Designing a minibinder against a Bacillaceae NUDIX hydrolase

The target is a NUDIX hydrolase from Bacillaceae, possibly one domain of a larger protein.

Target sequence: MVWKINSTTEKKVDRFGITIDKVVLPDGEEITFSFLHFAKGVCILPITEDHEVVVLKQYRHAIKSWQWELPAGAIDHEDQAPIDVAKKELEEETGYTAEHWLDLGSFYPSPGSTSEEIFLFAAAGLRPSVQKLENSEQIELHTISMEELKNLVKNGEFKHGAGLAAILRYKFITD

The site is made mostly of strands and loops, and the binder, a 64-residue minibinder, lies against it with two helices.

Starting binder: MSQLTKIKQKNLRSRIDAVKRLHKSGKYSKKRAEEDLEVLGEIILENFPEDSPIVKYLFKKIYE

Predicted starting complex, target first:
């Protein structure tokens, strides 16, 4: 049964929204349930005609390390279509546009704690364009074989949750 | 040079190499590869001074 919401309080810390709901459980018990409210996001699996993948090596301050990732970004305004944001993020982060797009659906990274939903795409027919990195974006661009990507996943070196979801969806959809 | 400038140089080199691999593998015709490399050449000149060592290096990689 869906919980009844008696009241909602919202707080912000920098870019993070915290939602604090007072809810009534199906048995009548009232509890406080807090979660992080995130904007929706996109993640793109860009594939070349040689079946290589354009991947990023990106510095992530929250874990203070360089990570293998797929291009990804936030949907900053709720009226933006996920595909339009995906096209923009691909171009800005990699310097590629793409002629063909495949919708891979979406997933929830951590629905027990956040409202985040990420829309997944594959992109093909890559064409050069302008890369536009922000000063806070330390992004190294790599084009690697699908076999090398598979090994990074197998060895636990590829840890990007949205990237793993996109790779898995692509594999199952195109097998 | 700045860390951002080093990243931009490495990224442009990686993109040049990808086009050349597509041509060598037969997936890109000579014409298609030349079109993509021409666009990359324009991007290089927009990002760096024309007489810089970075421009010379990247154009050397285009024409190798």
């Amino acid at each position: 049964m869906v919980w009844k919401i008696n009241s909602t309080t919202e707080k912000k810390v920098d870019r993070f929204g915290i939602t604090i709901d007072k809810v009534v459980l199906p048995d009548g018990e009232e509890i406080t349930f807090s979660f992080l409210h995130f904007a929706k996001g996109v993640c793109i699996l860009p594939i070349t005609e040689d079946h290589e993948v354009v991947v990023l090596k990106q510095y992530r301050h929250a874990i203070k390390s360089w990570q293998w990732e797929l291009p990804a970004g936030a949907i900053d305004h709720e009226d933006q279509a996920p595909i339009d944001v995906a096209k923009k993020e691909l171009e800005e982060e990699t310097g590629y546009t793409a002629e063909h797009w495949l919708d891979l659906g979406s997933f929830y990274p951590s629905p027990g704690s956040t409202s985040e939903e990420i829309f997944l795409f594959a992109a093909a027919g890559l064409r050069p364009s302008v890369q536009k990195l922000e000063n806070s974006e330390q992004i190294e661009l790599h084009t690697i074989s699908m076999e090398e990507l598979k090994n990074l996943v197998k060895n636990g070196e590829f840890k990007h949750g949205a990237g793993l979801a996109a790779i898995l969806r692509y594999k199952f959809i195109t097998d | 040079m700045s860390q951002l400038t080093k990243i931009k140089q490495k990224n442009l080199r990686s993109r040049i190499d990808a086009v050349k691999r597509l041509h060598k593998s037969g997936k890109y015709s000579k014409k298609r590869a030349e079109e993509d490399l021409e666009v990359l050449g324009e991007i290089i000149l927009e990002n760096f001074p024309e007489d810089s060592p970075i421009v010379k290096y990247l154009f050397k990689k285009i024409y190798e």

The binder's first helix runs past target Gln138 to Leu141 and Tyr96, ending near the acidic Glu49, Asp50 and Glu52. Its second helix covers target Arg127 to Val130. Each step changes the parent, meaning the best design so far, and is compared with it. However plausible they look, all structures and binding effects here are computed, not measured.

Step 1. Problem: Binder Asp36, in the second helix, forms a salt bridge with target Arg127 and rests against Pro128. Is the design a worse binder after changing Asp36 to Gly? Solution: Yes, it is predicted to bind far worse, and the parent stays. The binder can no longer be placed reliably on the target. Glycine removes the charge that pairs with Arg127 and also tends to loosen helices, so either effect could be responsible.

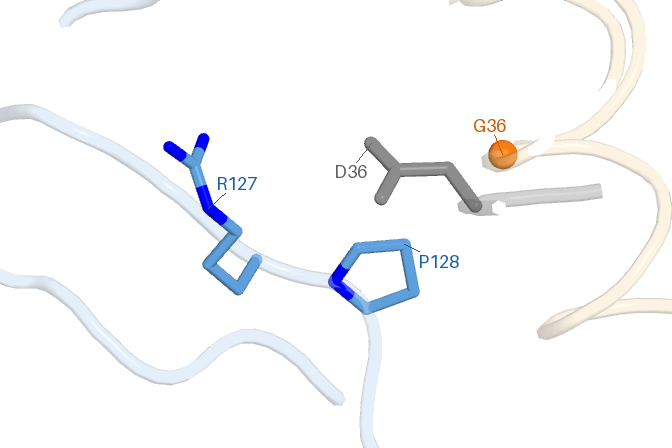
Asp36 to Gly beside target Arg127 and Pro128, with the old side chain gray, the new one orange and target residues blue. Only one of the repeated predictions is pictured each time, with dashes for its possible hydrogen bonds; a bond that most other predictions lack is treated as absent in the text.

Step 2. Problem: Binder Leu4, early in the first helix, only grazes target Asn135. Rate Leu4 to Arg as positive, negative or null for affinity. Solution: Negative, by prediction, so the change is dropped. The arginine gains a hydrogen bond to Asn135, which does not explain the decline. An exposed bond at the edge of a site may be worth little, since water offers the same.

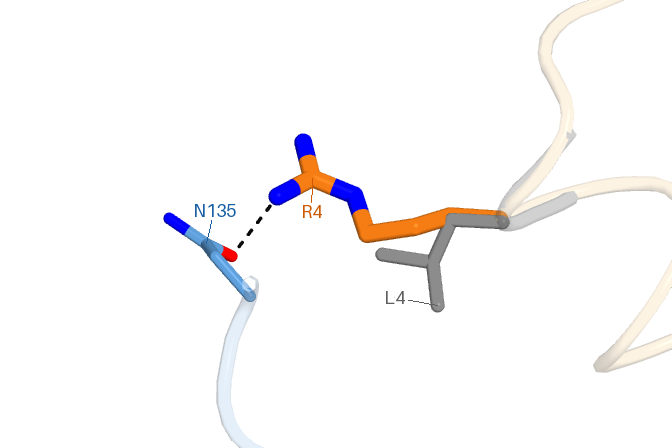
Leu4 to Arg beside target Asn135.

Step 3. Problem: Binder Arg15, in the first helix, hydrogen-bonds to the target backbone at Gly95 and Ser129 and lies against Gly95, Tyr96 and Leu141. Does Arg15 to Gln help or hurt? Solution: It helps predicted binding, and this design becomes the parent. Glutamine gives up the Ser129 bond but keeps the Gly95 bond and the packing with Tyr96 and Leu141. A shorter, neutral donor probably suits this partly hydrophobic spot, where arginine has no salt bridge to offset burying its charge.

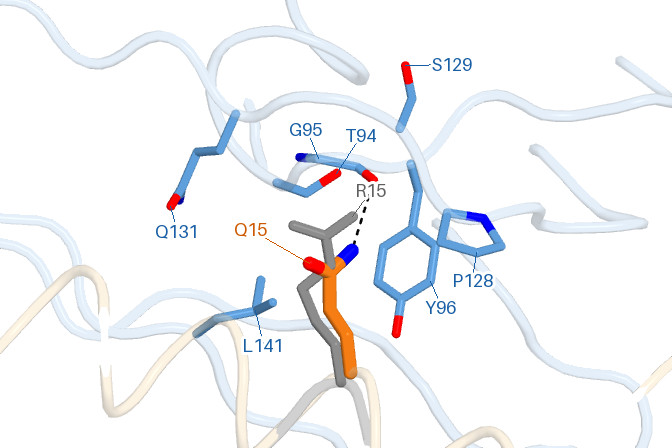
Arg15 to Gln among target Gly95, Tyr96, Ser129 and Leu141.

Step 4. Problem: Binder Asn11, in the first helix, hydrogen-bonds to target Gln131 and the backbone of Ile139 and Leu141, and also touches Glu140. Binder Glu46, in the second helix, brushes target Val130. Should Asn11 to Asp together with Glu46 to Lys be avoided? Solution: Yes, predicted binding drops steeply, and the parent is kept. No dependable bound arrangement emerges. Aspartate lacks asparagine's hydrogen-bond donor and brings negative charge near target Glu140, making it the likelier cause, though this step cannot separate the two changes.

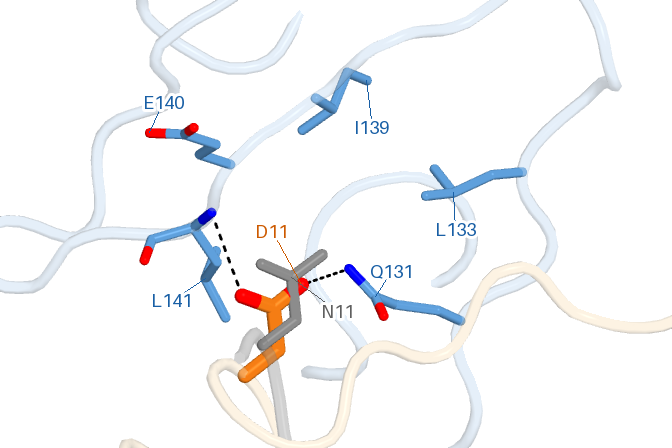
Asn11 to Asp among target Gln131, Ile139, Glu140 and Leu141.

Step 5. Problem: Binder Ala18, in the first helix, hardly reaches target Tyr96. Does Ala18 to Asp reduce how well the binder holds on? Solution: No, the modelled hold becomes firmer, giving a new parent. Aspartate hydrogen-bonds to target Tyr96 and Thr143 and sits against the latter. Elsewhere, binder Arg32 trades a salt bridge with target Glu99 for a bond to the Leu126 backbone. The gain likely comes from a short acceptor reaching hydroxyl groups that alanine cannot use.

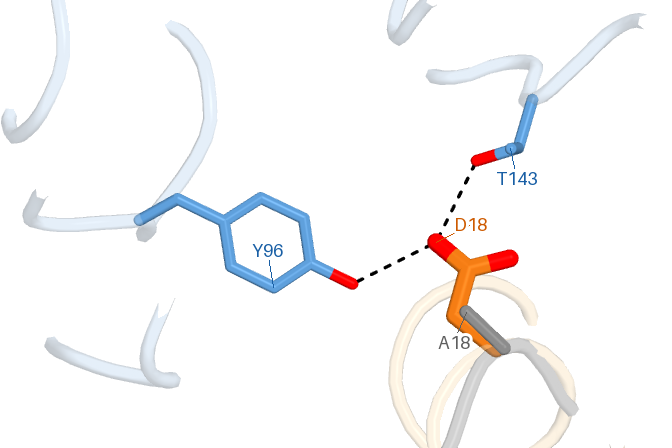
Ala18 to Asp beside target Tyr96 and Thr143.

Step 6. Problem: Binder Ser14, in the first helix, makes only glancing contact with target Leu141, His142 and Thr143. What verdict would you give Ser14 to Val? Solution: Neutral; predicted binding is about flat, and the parent stays. Valine packs against Leu141, a natural hydrophobic partner, but binder Lys10 loses its salt bridge and packing with target Glu140. The gain and loss may cancel.

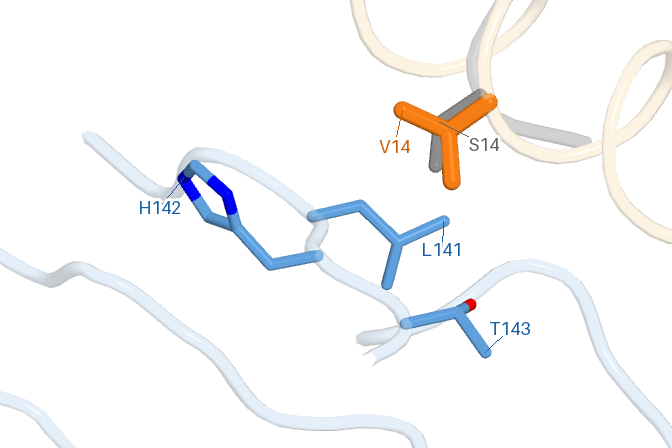
Ser14 to Val beside target Leu141, His142 and Thr143.

Step 7. Problem: Binder Glu42, in the second helix, has no lasting contact with the target. Is the design a worse binder after Glu42 to Lys? Solution: No, it is expected to bind about the same, and the change is not kept. Lysine finds no partner either, which is presumably why reversing the charge matters so little.

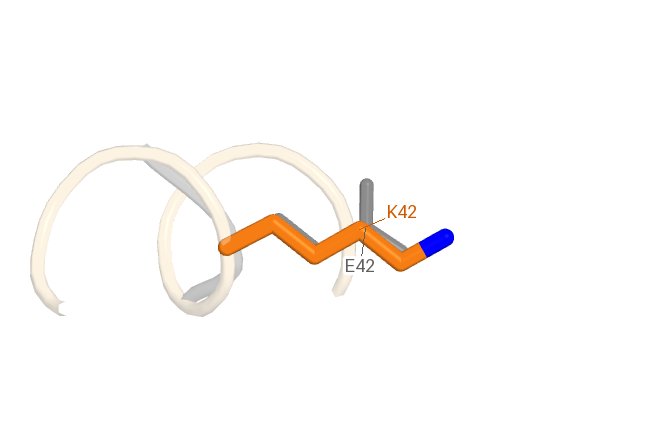
Glu42 to Lys, with no target residue close enough to draw.

Step 8. Problem: Late in the first helix, binder Arg21 forms a salt bridge with target Glu52, and binder Leu22 packs against target Thr48 and Asp50. How does Arg21 to Gly plus Leu22 to Phe rate for affinity? Solution: Negative in the prediction, so the parent stands. Glycine scarcely touches Asp50, while phenylalanine spreads over Thr48, Glu49 and Asp50. The Glu52 bridge is gone, as are those from binder Lys27 to target Asp50 and binder Arg32 to target Glu49. Weaker pairing with this acidic patch is a plausible cause, but neither change is tested alone.

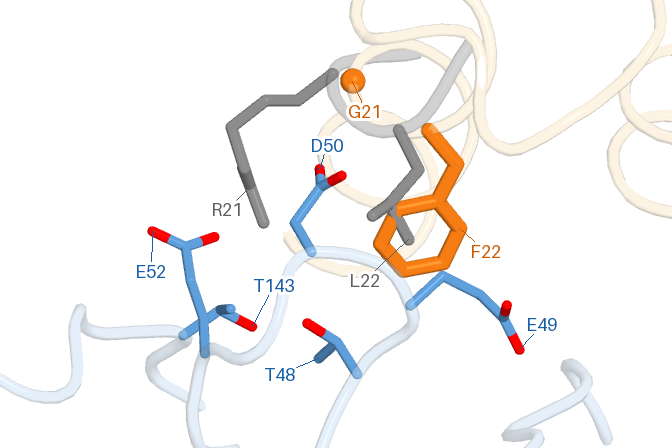
Arg21 to Gly and Leu22 to Phe near target Thr48, Glu49, Asp50 and Glu52.

Step 9. Problem: Binder Leu22 again starts against target Thr48 and Asp50. Does Leu22 to Lys help or hurt? Solution: It hurts predicted binding badly and is discarded. Lysine forms a salt bridge with target Glu52, but binder Asp18 loses its bonds to target Tyr96 and Thr143 and ends up near the like-charged Glu52. The new bridge seems to come at the price of shifting the helix off more valuable contacts.

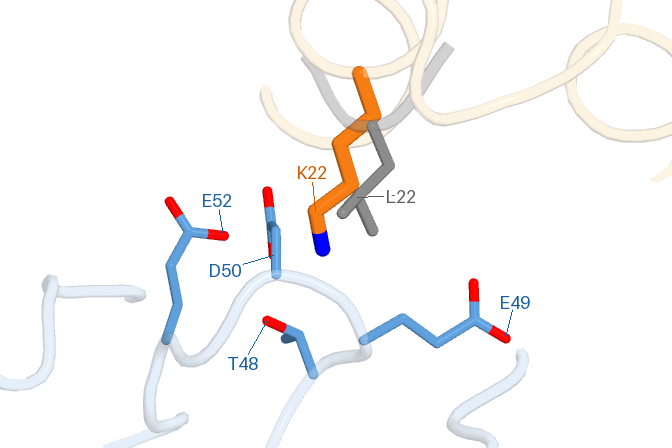
Leu22 to Lys near target Thr48, Asp50 and Glu52.

Step 10. Problem: Binder Leu4 has no steady target contact in this parent, and binder Ser25, at the end of the first helix, hydrogen-bonds to target Asp50. Should Leu4 to Lys with Ser25 to Arg be avoided? Solution: Not necessarily; the pair is predicted to be neutral, and the parent stays. Lysine bonds to target Asn135, and arginine forms salt bridges with Asp50 and Glu52. These exposed contacts may add little, or one change may mask the other.

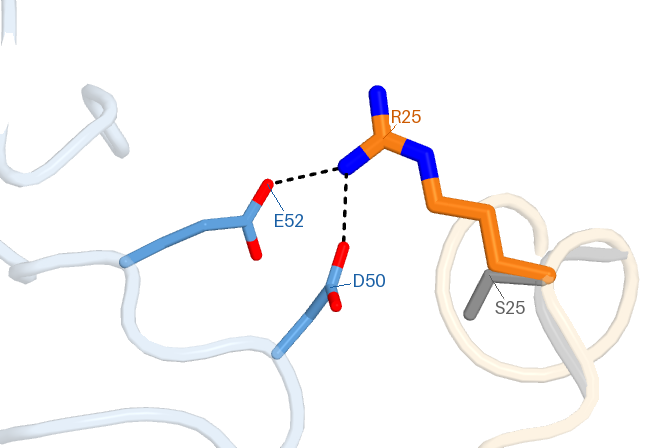
Ser25 to Arg beside target Asp50 and Glu52.

Step 11. Problem: Binder Asp18 hydrogen-bonds to target Tyr96 and Thr143. Does Asp18 to Asn loosen the binder's hold? Solution: No, the computed hold is essentially unaffected, and aspartate is retained. Asparagine makes the same bonds, although contacts around target Asp50 are reshuffled. Length and hydrogen bonding therefore appear to matter more here than charge.

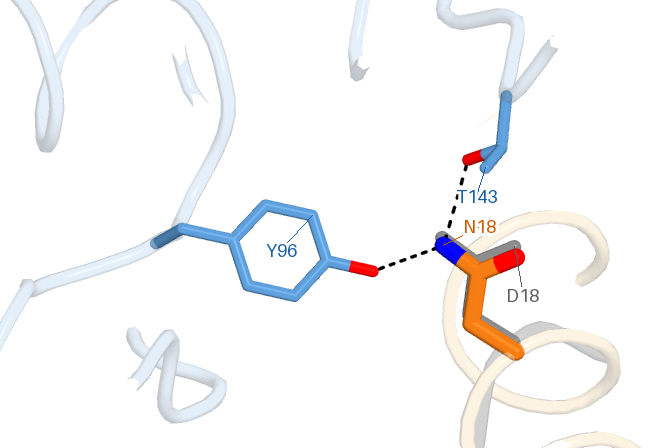
Asp18 to Asn beside target Tyr96 and Thr143.

Step 12. Problem: Binder Asn11 bonds to target Gln131 and the backbone of Ile139 and Leu141. What is the verdict on Asn11 to Val? Solution: Strongly unfavourable; predicted binding falls a long way, and the parent is kept. Valine still packs against Gln131 and Leu141, but its side chain cannot hydrogen-bond. It probably covers polar groups on the target strand while leaving them without a partner.

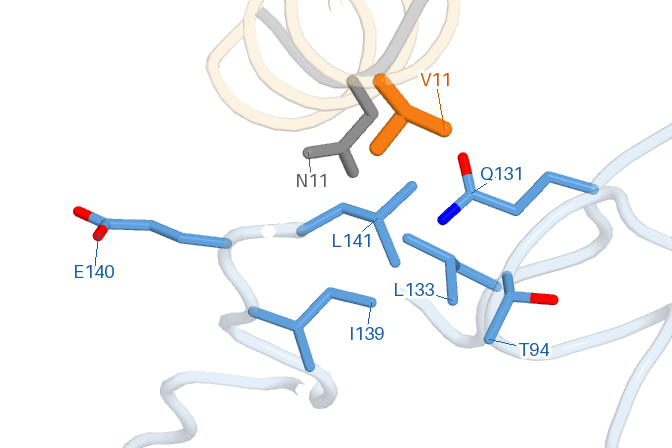
Asn11 to Val among target Gln131, Ile139, Glu140 and Leu141.

Step 13. Problem: Binder Asn11 starts with those same bonds to target Gln131, Ile139 and Leu141. Is the design a worse binder after Asn11 to Leu? Solution: Yes, far worse by prediction, so asparagine stays. The modelling yields no trustworthy placement. Leucine resembles asparagine in shape but is nonpolar. Together with valine and aspartate, it suggests that this spot needs an amide that both donates and accepts hydrogen bonds.

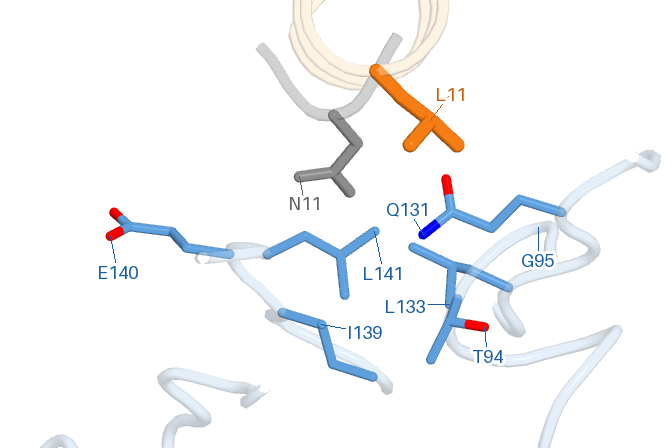
Asn11 to Leu among target Gln131, Ile139, Glu140 and Leu141.

Step 14. Problem: Binder Asp18 rests against target Thr143 and bonds to both it and Tyr96. Rate Asp18 to Glu as positive, negative or null. Solution: Strongly negative for predicted affinity, and the parent remains. Glutamate still touches Thr143 but makes neither bond, and its charge comes close to target Glu52. The extra methylene apparently overshoots the hydroxyls that aspartate and asparagine both reach.

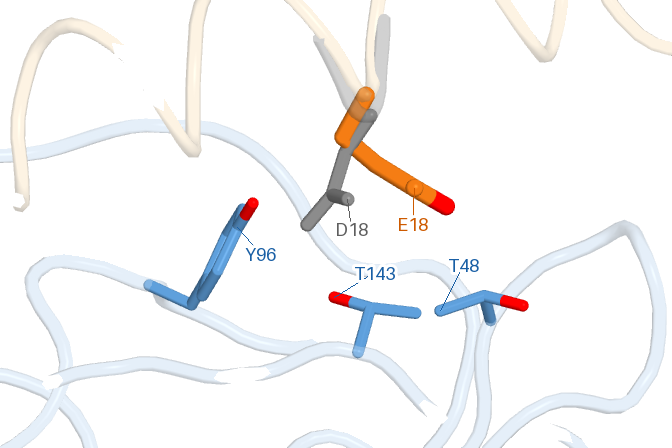
Asp18 to Glu near target Thr48, Tyr96 and Thr143.

Step 15. Problem: Binder Gln15 bonds to the target Gly95 backbone and packs against Tyr96 and Leu141, while binder Arg21 pairs with target Glu52. Do Gln15 to Met and Arg21 to Met together help or hurt? Solution: They hurt modelled binding, and neither is kept. Met15 lies against target Gly95, Tyr96, Pro128 and Leu141 without the hydrogen bond, and Met21 merely skims Asp50. Broader packing seems not to repay the lost polar contacts, though each change's share is unknown.

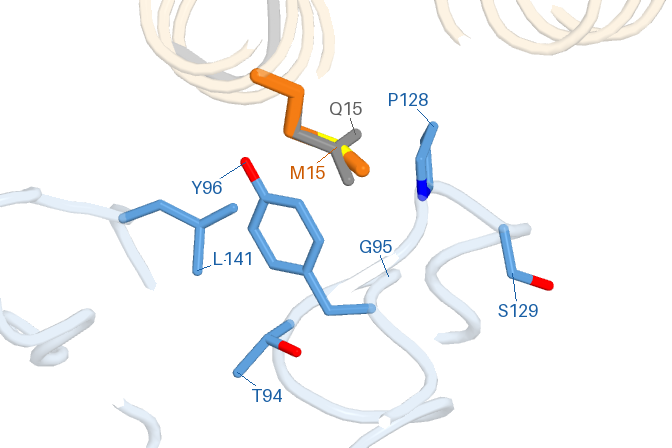
Gln15 to Met among target Gly95, Tyr96, Pro128 and Leu141.

Step 16. Problem: Binder Ser14 lightly touches target Leu141, His142 and Thr143. Binder Tyr28, in the loop between the helices, bonds to the target Leu126 backbone. Should Ser14 to Val with Tyr28 to Ser be avoided? Solution: No, the pair boosts predicted binding and is carried forward. Valine packs against Leu141, while Ser28 has no steady target contact. Valine alone is neutral on this same parent in step 6, so the gain points to Ser28 or the combination. The contacts do not explain why.

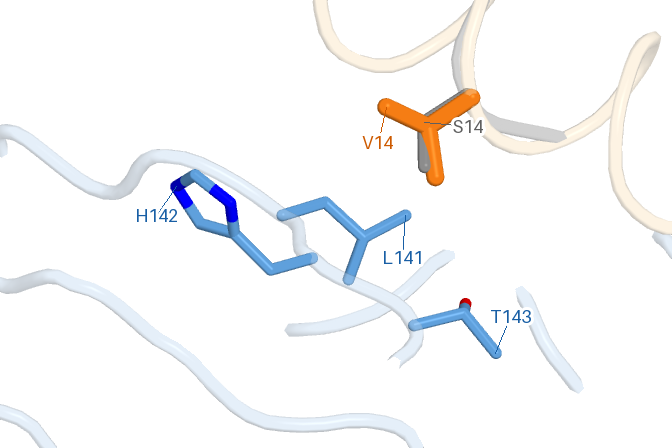
Ser14 to Val beside target Leu141, His142 and Thr143.

The best design overall comes from step 16 and carries Ser14 to Val, Arg15 to Gln, Ala18 to Asp and Tyr28 to Ser. It is predicted to bind far better than the starting binder, with a confidently modelled interface.

Final binder: MSQLTKIKQKNLRVQIDDVKRLHKSGKSSKKRAEEDLEVLGEIILENFPEDSPIVKYLFKKIYE

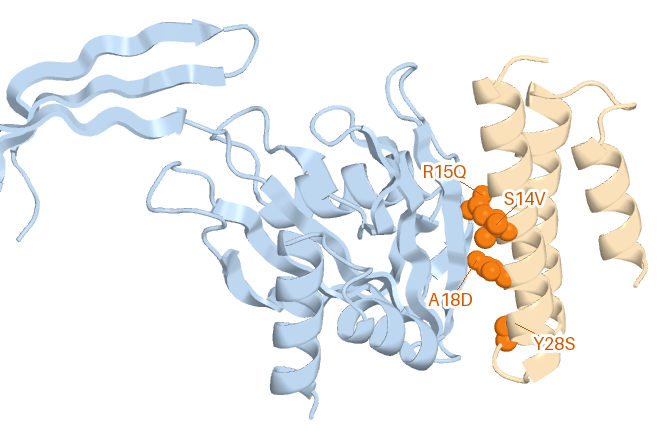
The final complex, with the target pale blue, the binder pale orange and side chains that differ from the start as orange spheres.

For this target, the predictions favor precisely placed polar side chains along the binder's first helix. They call for asparagine at 11 to meet target Gln131 and the Ile139 and Leu141 backbone, glutamine at 15 for target Gly95, and aspartate or asparagine at 18 for target Tyr96 and Thr143. They also support keeping leucine at 22 and, less certainly, arginine at 21 beside the acidic patch, with valine at 14 paired with serine at 28. On the second helix they favor Asp36 facing target Arg127, while the untested binder Val39, Leu40 and Ile43 supply packing over target Pro128 to Val130.

The predictions argue against nonpolar residues at binder position 11, the longer glutamate at 18, lysine at 22, glycine at 36 and arginine at 4. Extra hydrogen bonds or salt bridges at the rim bring no predicted gain in these steps, and they appear costly when they displace the central ones.